# Nanobody substitutions against Protein C10 from Lygus hesperus

Target, Protein C10 (possibly a single domain of it): MMSDPSIFTPETARAALNAILEALEQEDNAVKINEAKVGAGNDMLKVMQYVFPLIVQVEMDVIKKFGFTDTREGIIQFTQLIVSLEKEDDIVADLHSQVRGYYLPPVTISNDMGL

Starting nanobody, numbered sequentially like the target: QVQLVESGGGSVQAGGSLRLSCAASGQVSSLYVMGWFRQAPGKEREGVAALFIRDGKTYYADSVKGRFTVSLDNAKNTVYLQMNSLKPEDTALYYCAADDSKNNYIFSDSWLDYWGQGTQVTVSA

This is the structural model for those sequences.
């Protein structure tokens, strides 16, 4: 089941992003993600191979409750809608920035990449 | 529906060079990422190099940085892996992999849909 862009509102986007943040903070997820980040270190290819799939799986599990398929296609559609809405809603933008923060490598990202 | 065919594997002495090729055919215009994995005997398959087609950014495993270069010939839909200064520990079956899922920087076995059959690289001491 796919959400129609004309009915996916900033309010629904905020709820979905908050639910994603809550799921990422649950101990089971947080431990797995942190262990993968430590194992990957500064190797960005290992981050792409081992860390990002864990984060995306959490997002996929959450967004199905908001009418998206829990598939690669579903998360891509969800993300595109969020990117569109963050241009119009500062709260969506802030929440999405927090979710993106989970995708940053743990070891050197603040000094070497200028993020 | 994308098919990937690797070539260029072989045997070489340590310090030598090889160039692997991966020709893509089928619905290649939708591809977002192409790259290389390798699997040594008794080990898990690991990422070697990735090239993201839209922005041209490349990423390398730390073990190959400065020695391997991934590149793309868009006209031929072919990705290359230039391997220089080869070491015995580079001995592995090398796989080309690709995917058409946009907006995700995921480069893993479980995510990538398209895989070649592999080409063997053997580096003797």
């Amino acid at each position: 089941m796919m959400s129609d862009p004309s009915i996916f509102t900033p309010e629904t986007a905020r709820a979905a992003l908050n639910a994603i943040l809550e799921a990422l903070e649950q101990e089971d997820n947080a431990v797995k993600i942190n262990e993968a980040k430590v194992g990957a270190g500064n190797d960005m290819l290992k981050v792409m191979q081992y860390v990002f799939p864990l984060i995306v799986q959490v997002e996929m599990d959450v967004i199905k409750k908001f009418g998206f398929t829990d598939t690669r296609e579903g998360i891509i559609q969800f993300t595109q809608l969020i990117v569109s809405l963050e241009k119009e809603d500062d709260i969506v933008a802030d929440l999405h920035s927090q979710v993106r923060g989970y995708y940053l490598p743990p070891v050197t990202i603040s000094n070497d990449m200028g993020l | 529906q994308v098919q990937l065919v690797e070539s260029g594997g072989g045997s070489v002495q340590a310090g030598g060079s090889l160039r692997l090729s991966c020709a893509a055919s089928g619905q290649v215009s939708s591809l977002y990422v192409m790259g290389w994995f390798r699997q040594a005997p008794g080990k898990e398959r690991e990422g070697v190099a990735a090239l993201f087609i839209r922005d041209g950014k490349t990423y390398y495993a730390d073990s190959v940085k400065g020695r391997f270069t991934v590149s793309l010939d868009n006209a031929k839909n072919t990705v290359y892996l230039q391997m220089n200064s080869l070491k015995p520990e580079d001995t592995a079956l090398y796989y080309c992999a690709a995917d058409d899922s946009k907006n995700n920087y995921i480069f893993s076995d479980s995510w990538l849909d398209y895989w070649g059959q592999g080409t063997q690289v053997t580096v003797s001491a």

Every structure and every effect on binding described here is a computational prediction, not a measurement.

Round 1. The binder's Y105, in CDR3, lies against target M48 and F52. Would Y105→W be preferred over the starting design? Yes, it is predicted to bind better and becomes the parent. Tryptophan keeps both partners, and its larger ring probably covers this hydrophobic patch more fully.

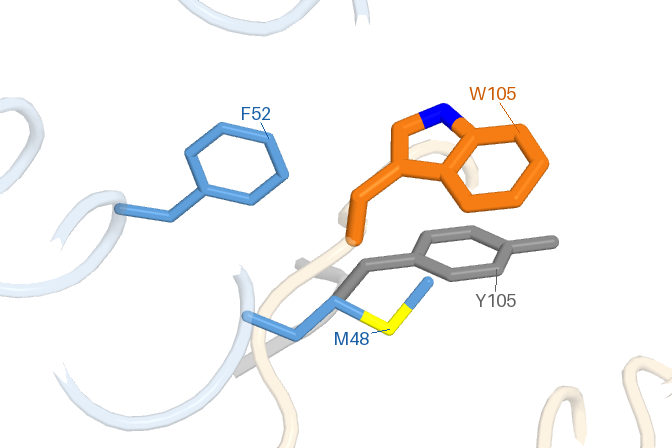
Y105→W beside target M48 and F52, with the old side chain gray, the new one orange and target residues blue. Only one of the repeated predictions is pictured each time, with dashes for its possible hydrogen bonds; the description keeps to bonds found in a majority of the models.

Round 2. CDR3 residue N104 makes no lasting contact with the target. How does N104→Y look for binding? Unremarkable: predicted binding is about the same, and the parent stays. The tyrosine meets target V56, I75, T79 and Y103 and hydrogen-bonds to T79, so added contacts alone do not guarantee a gain.

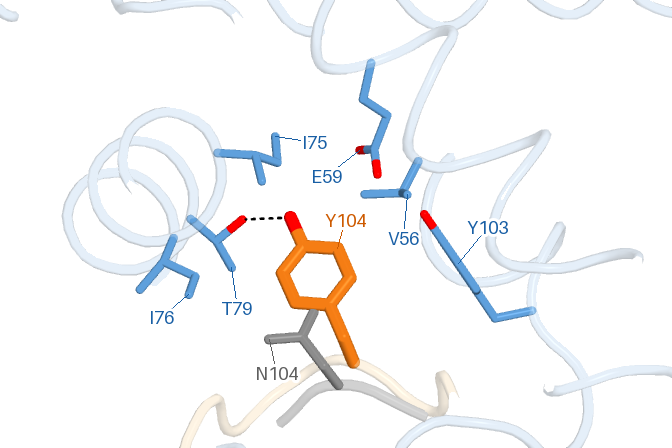
N104→Y near target V56, I75, T79 and Y103.

Round 3. Y59, in CDR2, rests on target M44, L45 and M48. What is the expected effect of Y59→D? It is expected to diminish binding greatly and is discarded. No reliable bound arrangement emerges, plausibly because a short, charged side chain cannot replace a ring on three greasy residues.

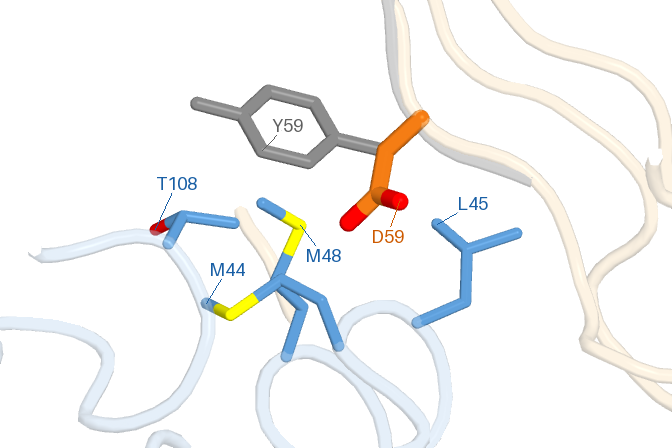
Y59→D laid onto the parent's pose, near target M44, L45 and M48.

Round 4. The binder's W105 touches target M48 and F52, and its I106 touches F52, P53 and V56. If we make W105→E/I106→Y, do we lose affinity? Yes, predicted affinity falls sharply, and the parent stands. E105 forms a salt bridge with target R100, but the binder shifts, and its F107 loses contact with L45 and a backbone hydrogen bond to M48. The new charge pair apparently cannot repay the disrupted packing.

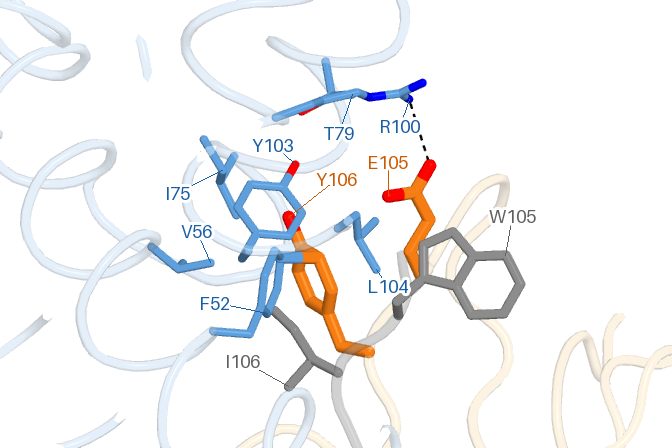
W105→E/I106→Y near target F52, V56, R100 and L104.

Round 5. In CDR3, N104 has no steady partner, while D113 forms a salt bridge with target R72. Would N104→Y/D113→Q be preferred over the parent? Yes, it is predicted to bind better, and both substitutions carry forward. Y104 again sits on target V56, I75 and Y103 and hydrogen-bonds to T79, while Q113 lies against R72. Since N104→Y alone changed little, the gain seems to need Q113, by itself or together with the tyrosine.

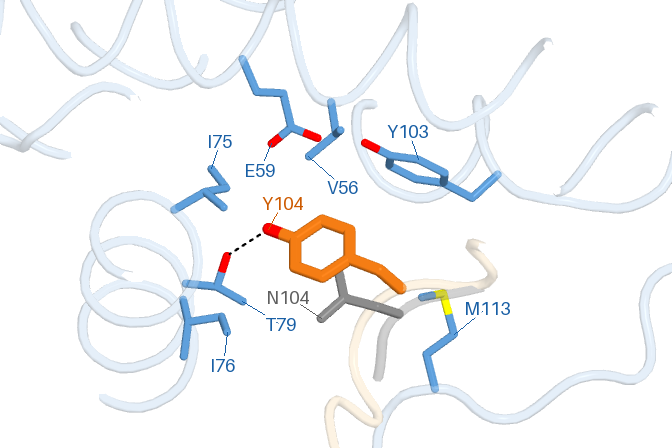
N104→Y near target V56, I75, T79 and Y103.

Round 6. The binder's Y59 now contacts target M44 and M48, and S108 in CDR3 contacts Q49. How does Y59→K/S108→T look for binding? Poor: modelled binding deteriorates, so neither is kept. T108 still meets Q49, but K59 trades M48 for L45, and framework G47 loses its backbone hydrogen bond to Q49. Lysine may cover the methionines less well, though either substitution could be responsible.

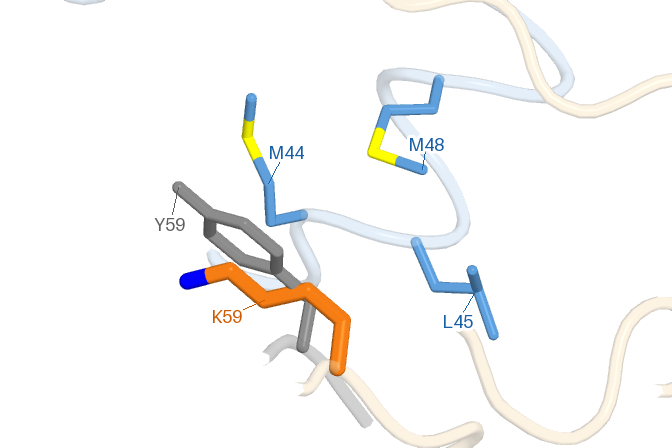
Y59→K beside target M44, L45 and M48.

Round 7. The binder's W105 sits on target M48 and F52. What should W105→R do to binding? It is expected to weaken it greatly, and tryptophan stays. Arginine moves to target V56, I75 and Y103, with a salt bridge to E59 and hydrogen bonds to T79 and Y103. The binder's Y104 loses V56, I75 and T79, so arginine probably costs twice, abandoning one hydrophobic patch and displacing its neighbor from another.

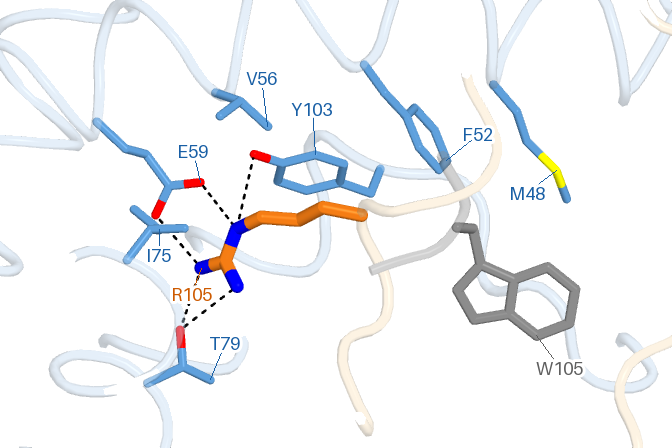
W105→R among target M48, F52, V56, E59, I75, T79 and Y103.

Round 8. Y32, in CDR1, has no regular target contact, and D99, in CDR3, forms a salt bridge with target R72. Does Y32→W/D99→T cost affinity? No, predicted affinity holds about level, and the parent is unchanged. W32 finds no steady partner, T99 only grazes R72, and the binder's D100 also loses its bridge to R72. These charge pairs appear dispensable here.

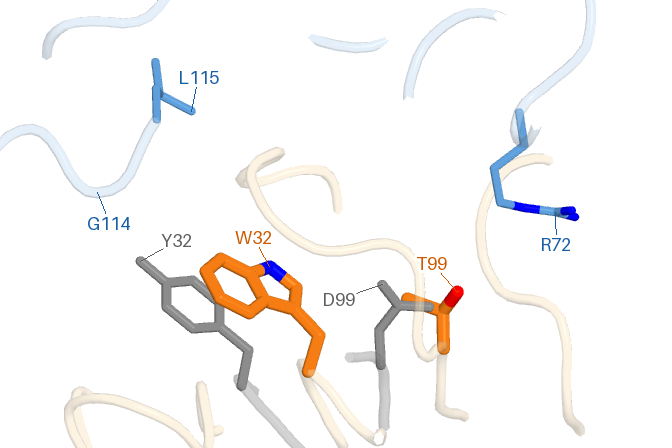
Y32→W/D99→T with target R72, G114 and L115.

Round 9. The binder's D99 pairs with target R72, while its N103 touches T79 and hydrogen-bonds to R100. Would D99→L/N103→G be favored over the parent? No, the parent is predicted to bind far better and remains. The variant has no dependable pose. Round 8 tolerated losing the salt bridge, so likelier causes are leucine itself or a glycine that removes contacts and loosens CDR3.

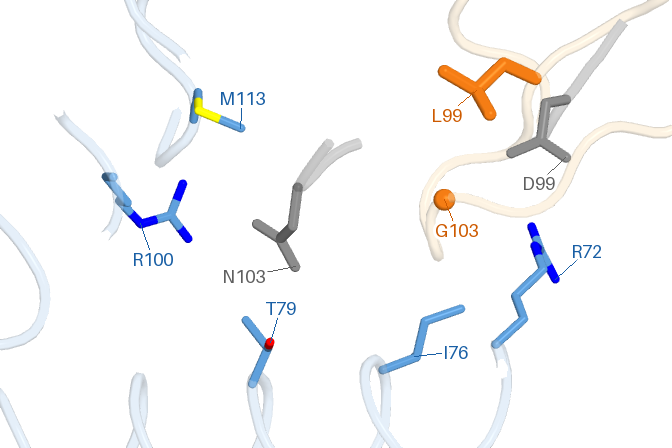
D99→L/N103→G laid onto the parent's pose, near target R72, T79 and R100.

Round 10. In CDR3, I106 nestles against target F52, P53 and V56, and S108 against Q49. What is the outlook for I106→W/S108→V? Very poor: computed binding drops steeply, and the pair is dropped. W106 finds no stable contact, V108 moves to P53, and the binder's Y104 loses V56 and I75. Tryptophan may be too bulky for the isoleucine's niche, although valine could contribute.

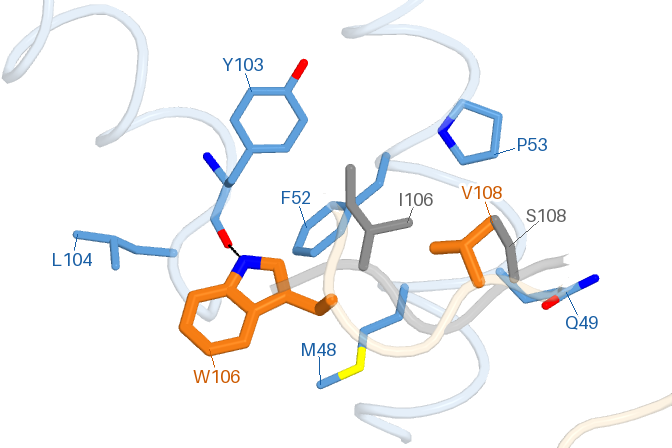
I106→W/S108→V near target Q49, F52 and P53, with the old binder laid onto the new pose.

Round 11. The binder's Y59 covers target M44 and M48. Its W111, in CDR3, spans V56, M60, R72 and I75, with a backbone hydrogen bond to R72. What effect is expected from Y59→V/W111→Y? Weaker binding is expected, so the parent stays. V59 touches M44 and L45, Y111 retains only R72, and the binder's W105 loses M48. Both smaller side chains probably leave hydrophobic surface uncovered.

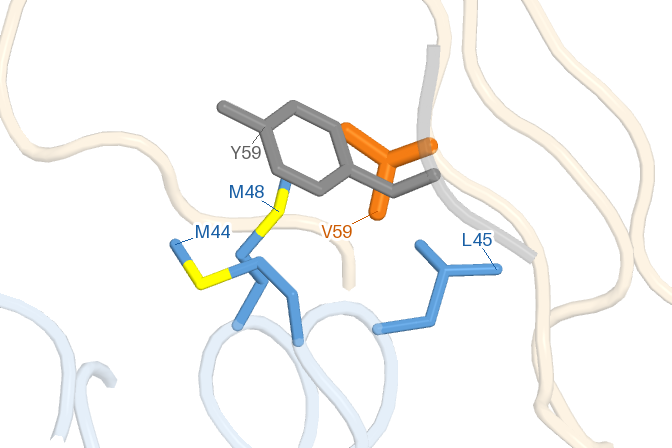
Y59→V beside target M44, L45 and M48.

Round 12. The binder's own F52, in CDR2, leans on target M48. If we make F52→Y, do we lose affinity? No, predicted affinity is about the same, and phenylalanine is retained. The ring still meets M48, and the added hydroxyl seems to matter little.

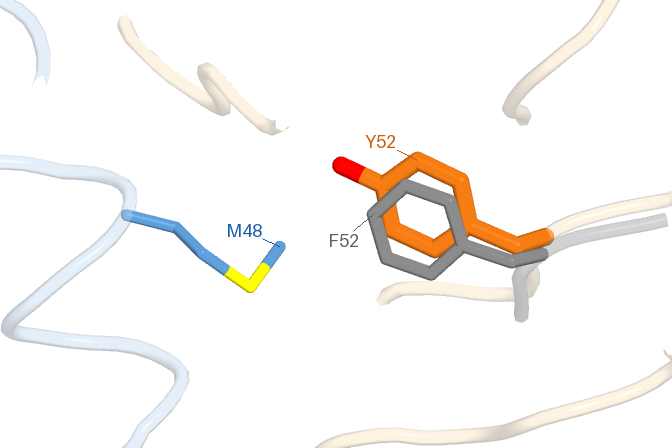
The binder's F52→Y beside target M48.

Round 13. The binder's F52 contacts target M48, and its I106 contacts target F52, P53 and V56. Would F52→I/I106→K be preferred? No, the parent is predicted to bind much better and is kept. No trustworthy pose is found. A charge in the hydrophobic niche of position 106 is a plausible cause, but the lost ring at 52 may also count.

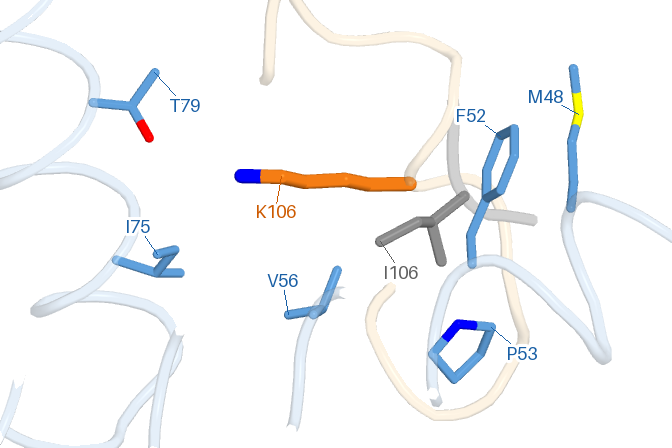
I106→K near target F52, P53 and V56.

Round 14. R54, in CDR2, has no steady target contact, and S101, in CDR3, only brushes target R72 and I76. How does R54→I/S101→P look? Poor: predicted binding deteriorates severely, and neither is adopted. The complex cannot be placed with confidence. The sparse original contacts do not explain this, though proline might distort the CDR3 backbone.

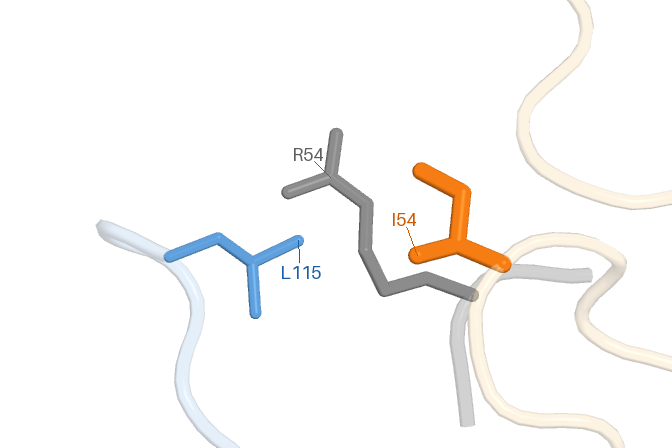
R54→I laid onto the parent's pose, with target L115.

Round 15. The binder's I106 fits against target F52, P53 and V56, and its W111 against V56, M60, R72 and I75. What is the expected effect of I106→F/W111→Y? It is expected to diminish binding, leaving the parent in place. F106 keeps V56 and gains I76 but leaves F52 and P53, while Y111 gains P53 and loses I75. The binder's F107 loses its backbone hydrogen bond to M48, suggesting that the loop sits less snugly.

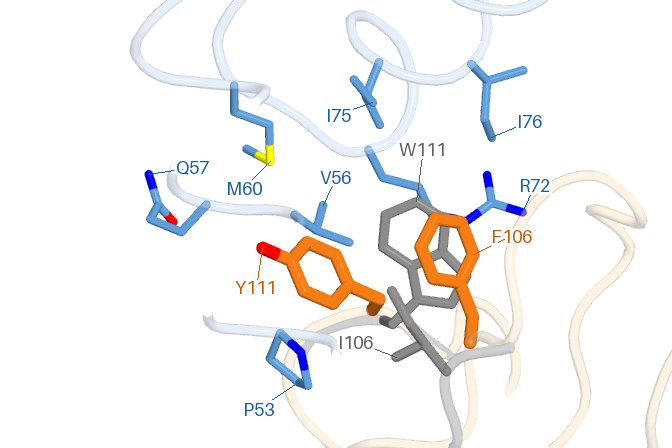
I106→F/W111→Y among target P53, V56, M60, R72, I75 and I76.

Round 16. The binder's Y32 makes no lasting contact, and its S108 touches target Q49. Do we lose affinity with Y32→F/S108→M? Yes, predicted affinity falls a long way, and both are set aside. F32 still has no steady partner, while M108 keeps Q49 and adds P53. Crowding at 108 is possible, but the contacts do not account for so large a loss.

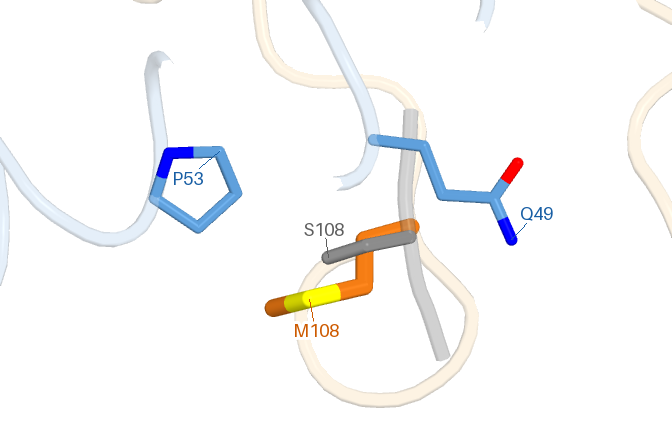
S108→M beside target Q49 and P53.

Round 17. The binder's Y59 lies on target M44 and M48, and its I106 on F52, P53 and V56. Would Y59→M/I106→F be preferred over the parent? No, the parent is predicted to bind better and stays. M59 covers M44, L45 and M48, but F106 again leaves F52 and P53, and the binder's F107 again loses its backbone bond to M48. The repeat of round 15 casts suspicion on F106 without isolating it.

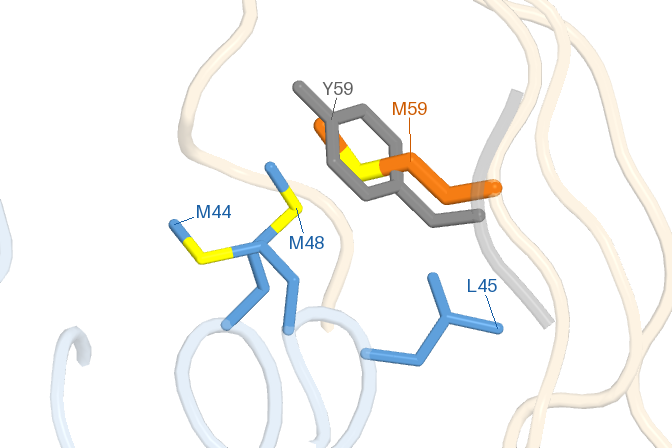
Y59→M beside target M44, L45 and M48.

Round 18. In CDR3, S101 skims target R72 and I76, while N103 touches T79 and hydrogen-bonds to R100. How does S101→N/N103→F look for binding? Promising: predicted binding improves, and both are kept. N101 settles on I76, and F103 covers T79 and Q80 while hydrogen-bonding to R100 through its backbone. Fuller coverage of this helical surface probably helps, though the credit cannot be divided.

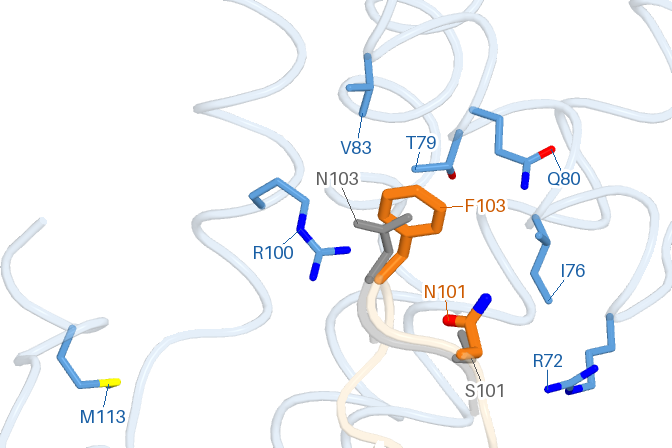
S101→N/N103→F near target I76, T79, Q80 and R100.

The best design carries S101→N/N103→F/N104→Y/Y105→W/D113→Q. It is predicted to bind far better than the start, with a confidently modelled interface.

Final nanobody: QVQLVESGGGSVQAGGSLRLSCAASGQVSSLYVMGWFRQAPGKEREGVAALFIRDGKTYYADSVKGRFTVSLDNAKNTVYLQMNSLKPEDTALYYCAADDNKFYWIFSDSWLQYWGQGTQVTVSA

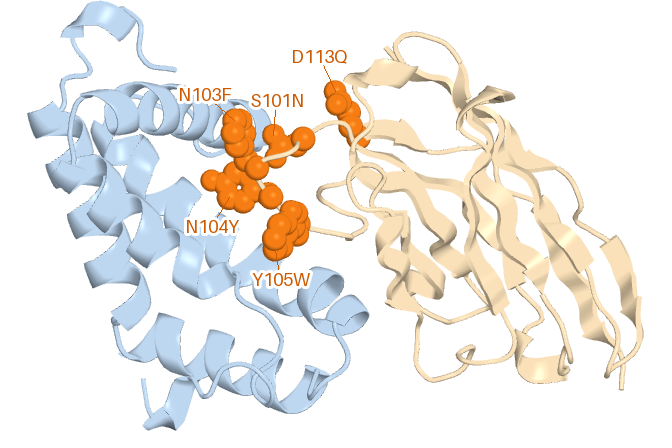
The final complex, with the target pale blue, the binder pale orange and the side chains that differ from the start as orange spheres.

The predictions favor a binder that covers the target's hydrophobic helical surface, mainly with CDR3. Around target M44, L45, M48 and F52, they favor aromatic side chains: tyrosine at binder position 59, phenylalanine or tyrosine at 52, tryptophan at 105, and F107 with its backbone bond to M48. Compact isoleucine at 106 suits target F52, P53 and V56, small serine at 108 suits Q49, and tryptophan at 111 spans V56, M60, R72 and I75. Toward target I75 through Q80, the favored combination is N101, F103 and Y104, accompanied by neutral Q113 beside R72, where not every salt bridge appears necessary.

The predictions argue against charge at binder positions 59 and 105, even when it creates a salt bridge. They also disfavor variants with rings or lysine at 106, larger residues at 108, tyrosine at 111, proline at 101 or glycine at 103, although each of these was tried only alongside another substitution.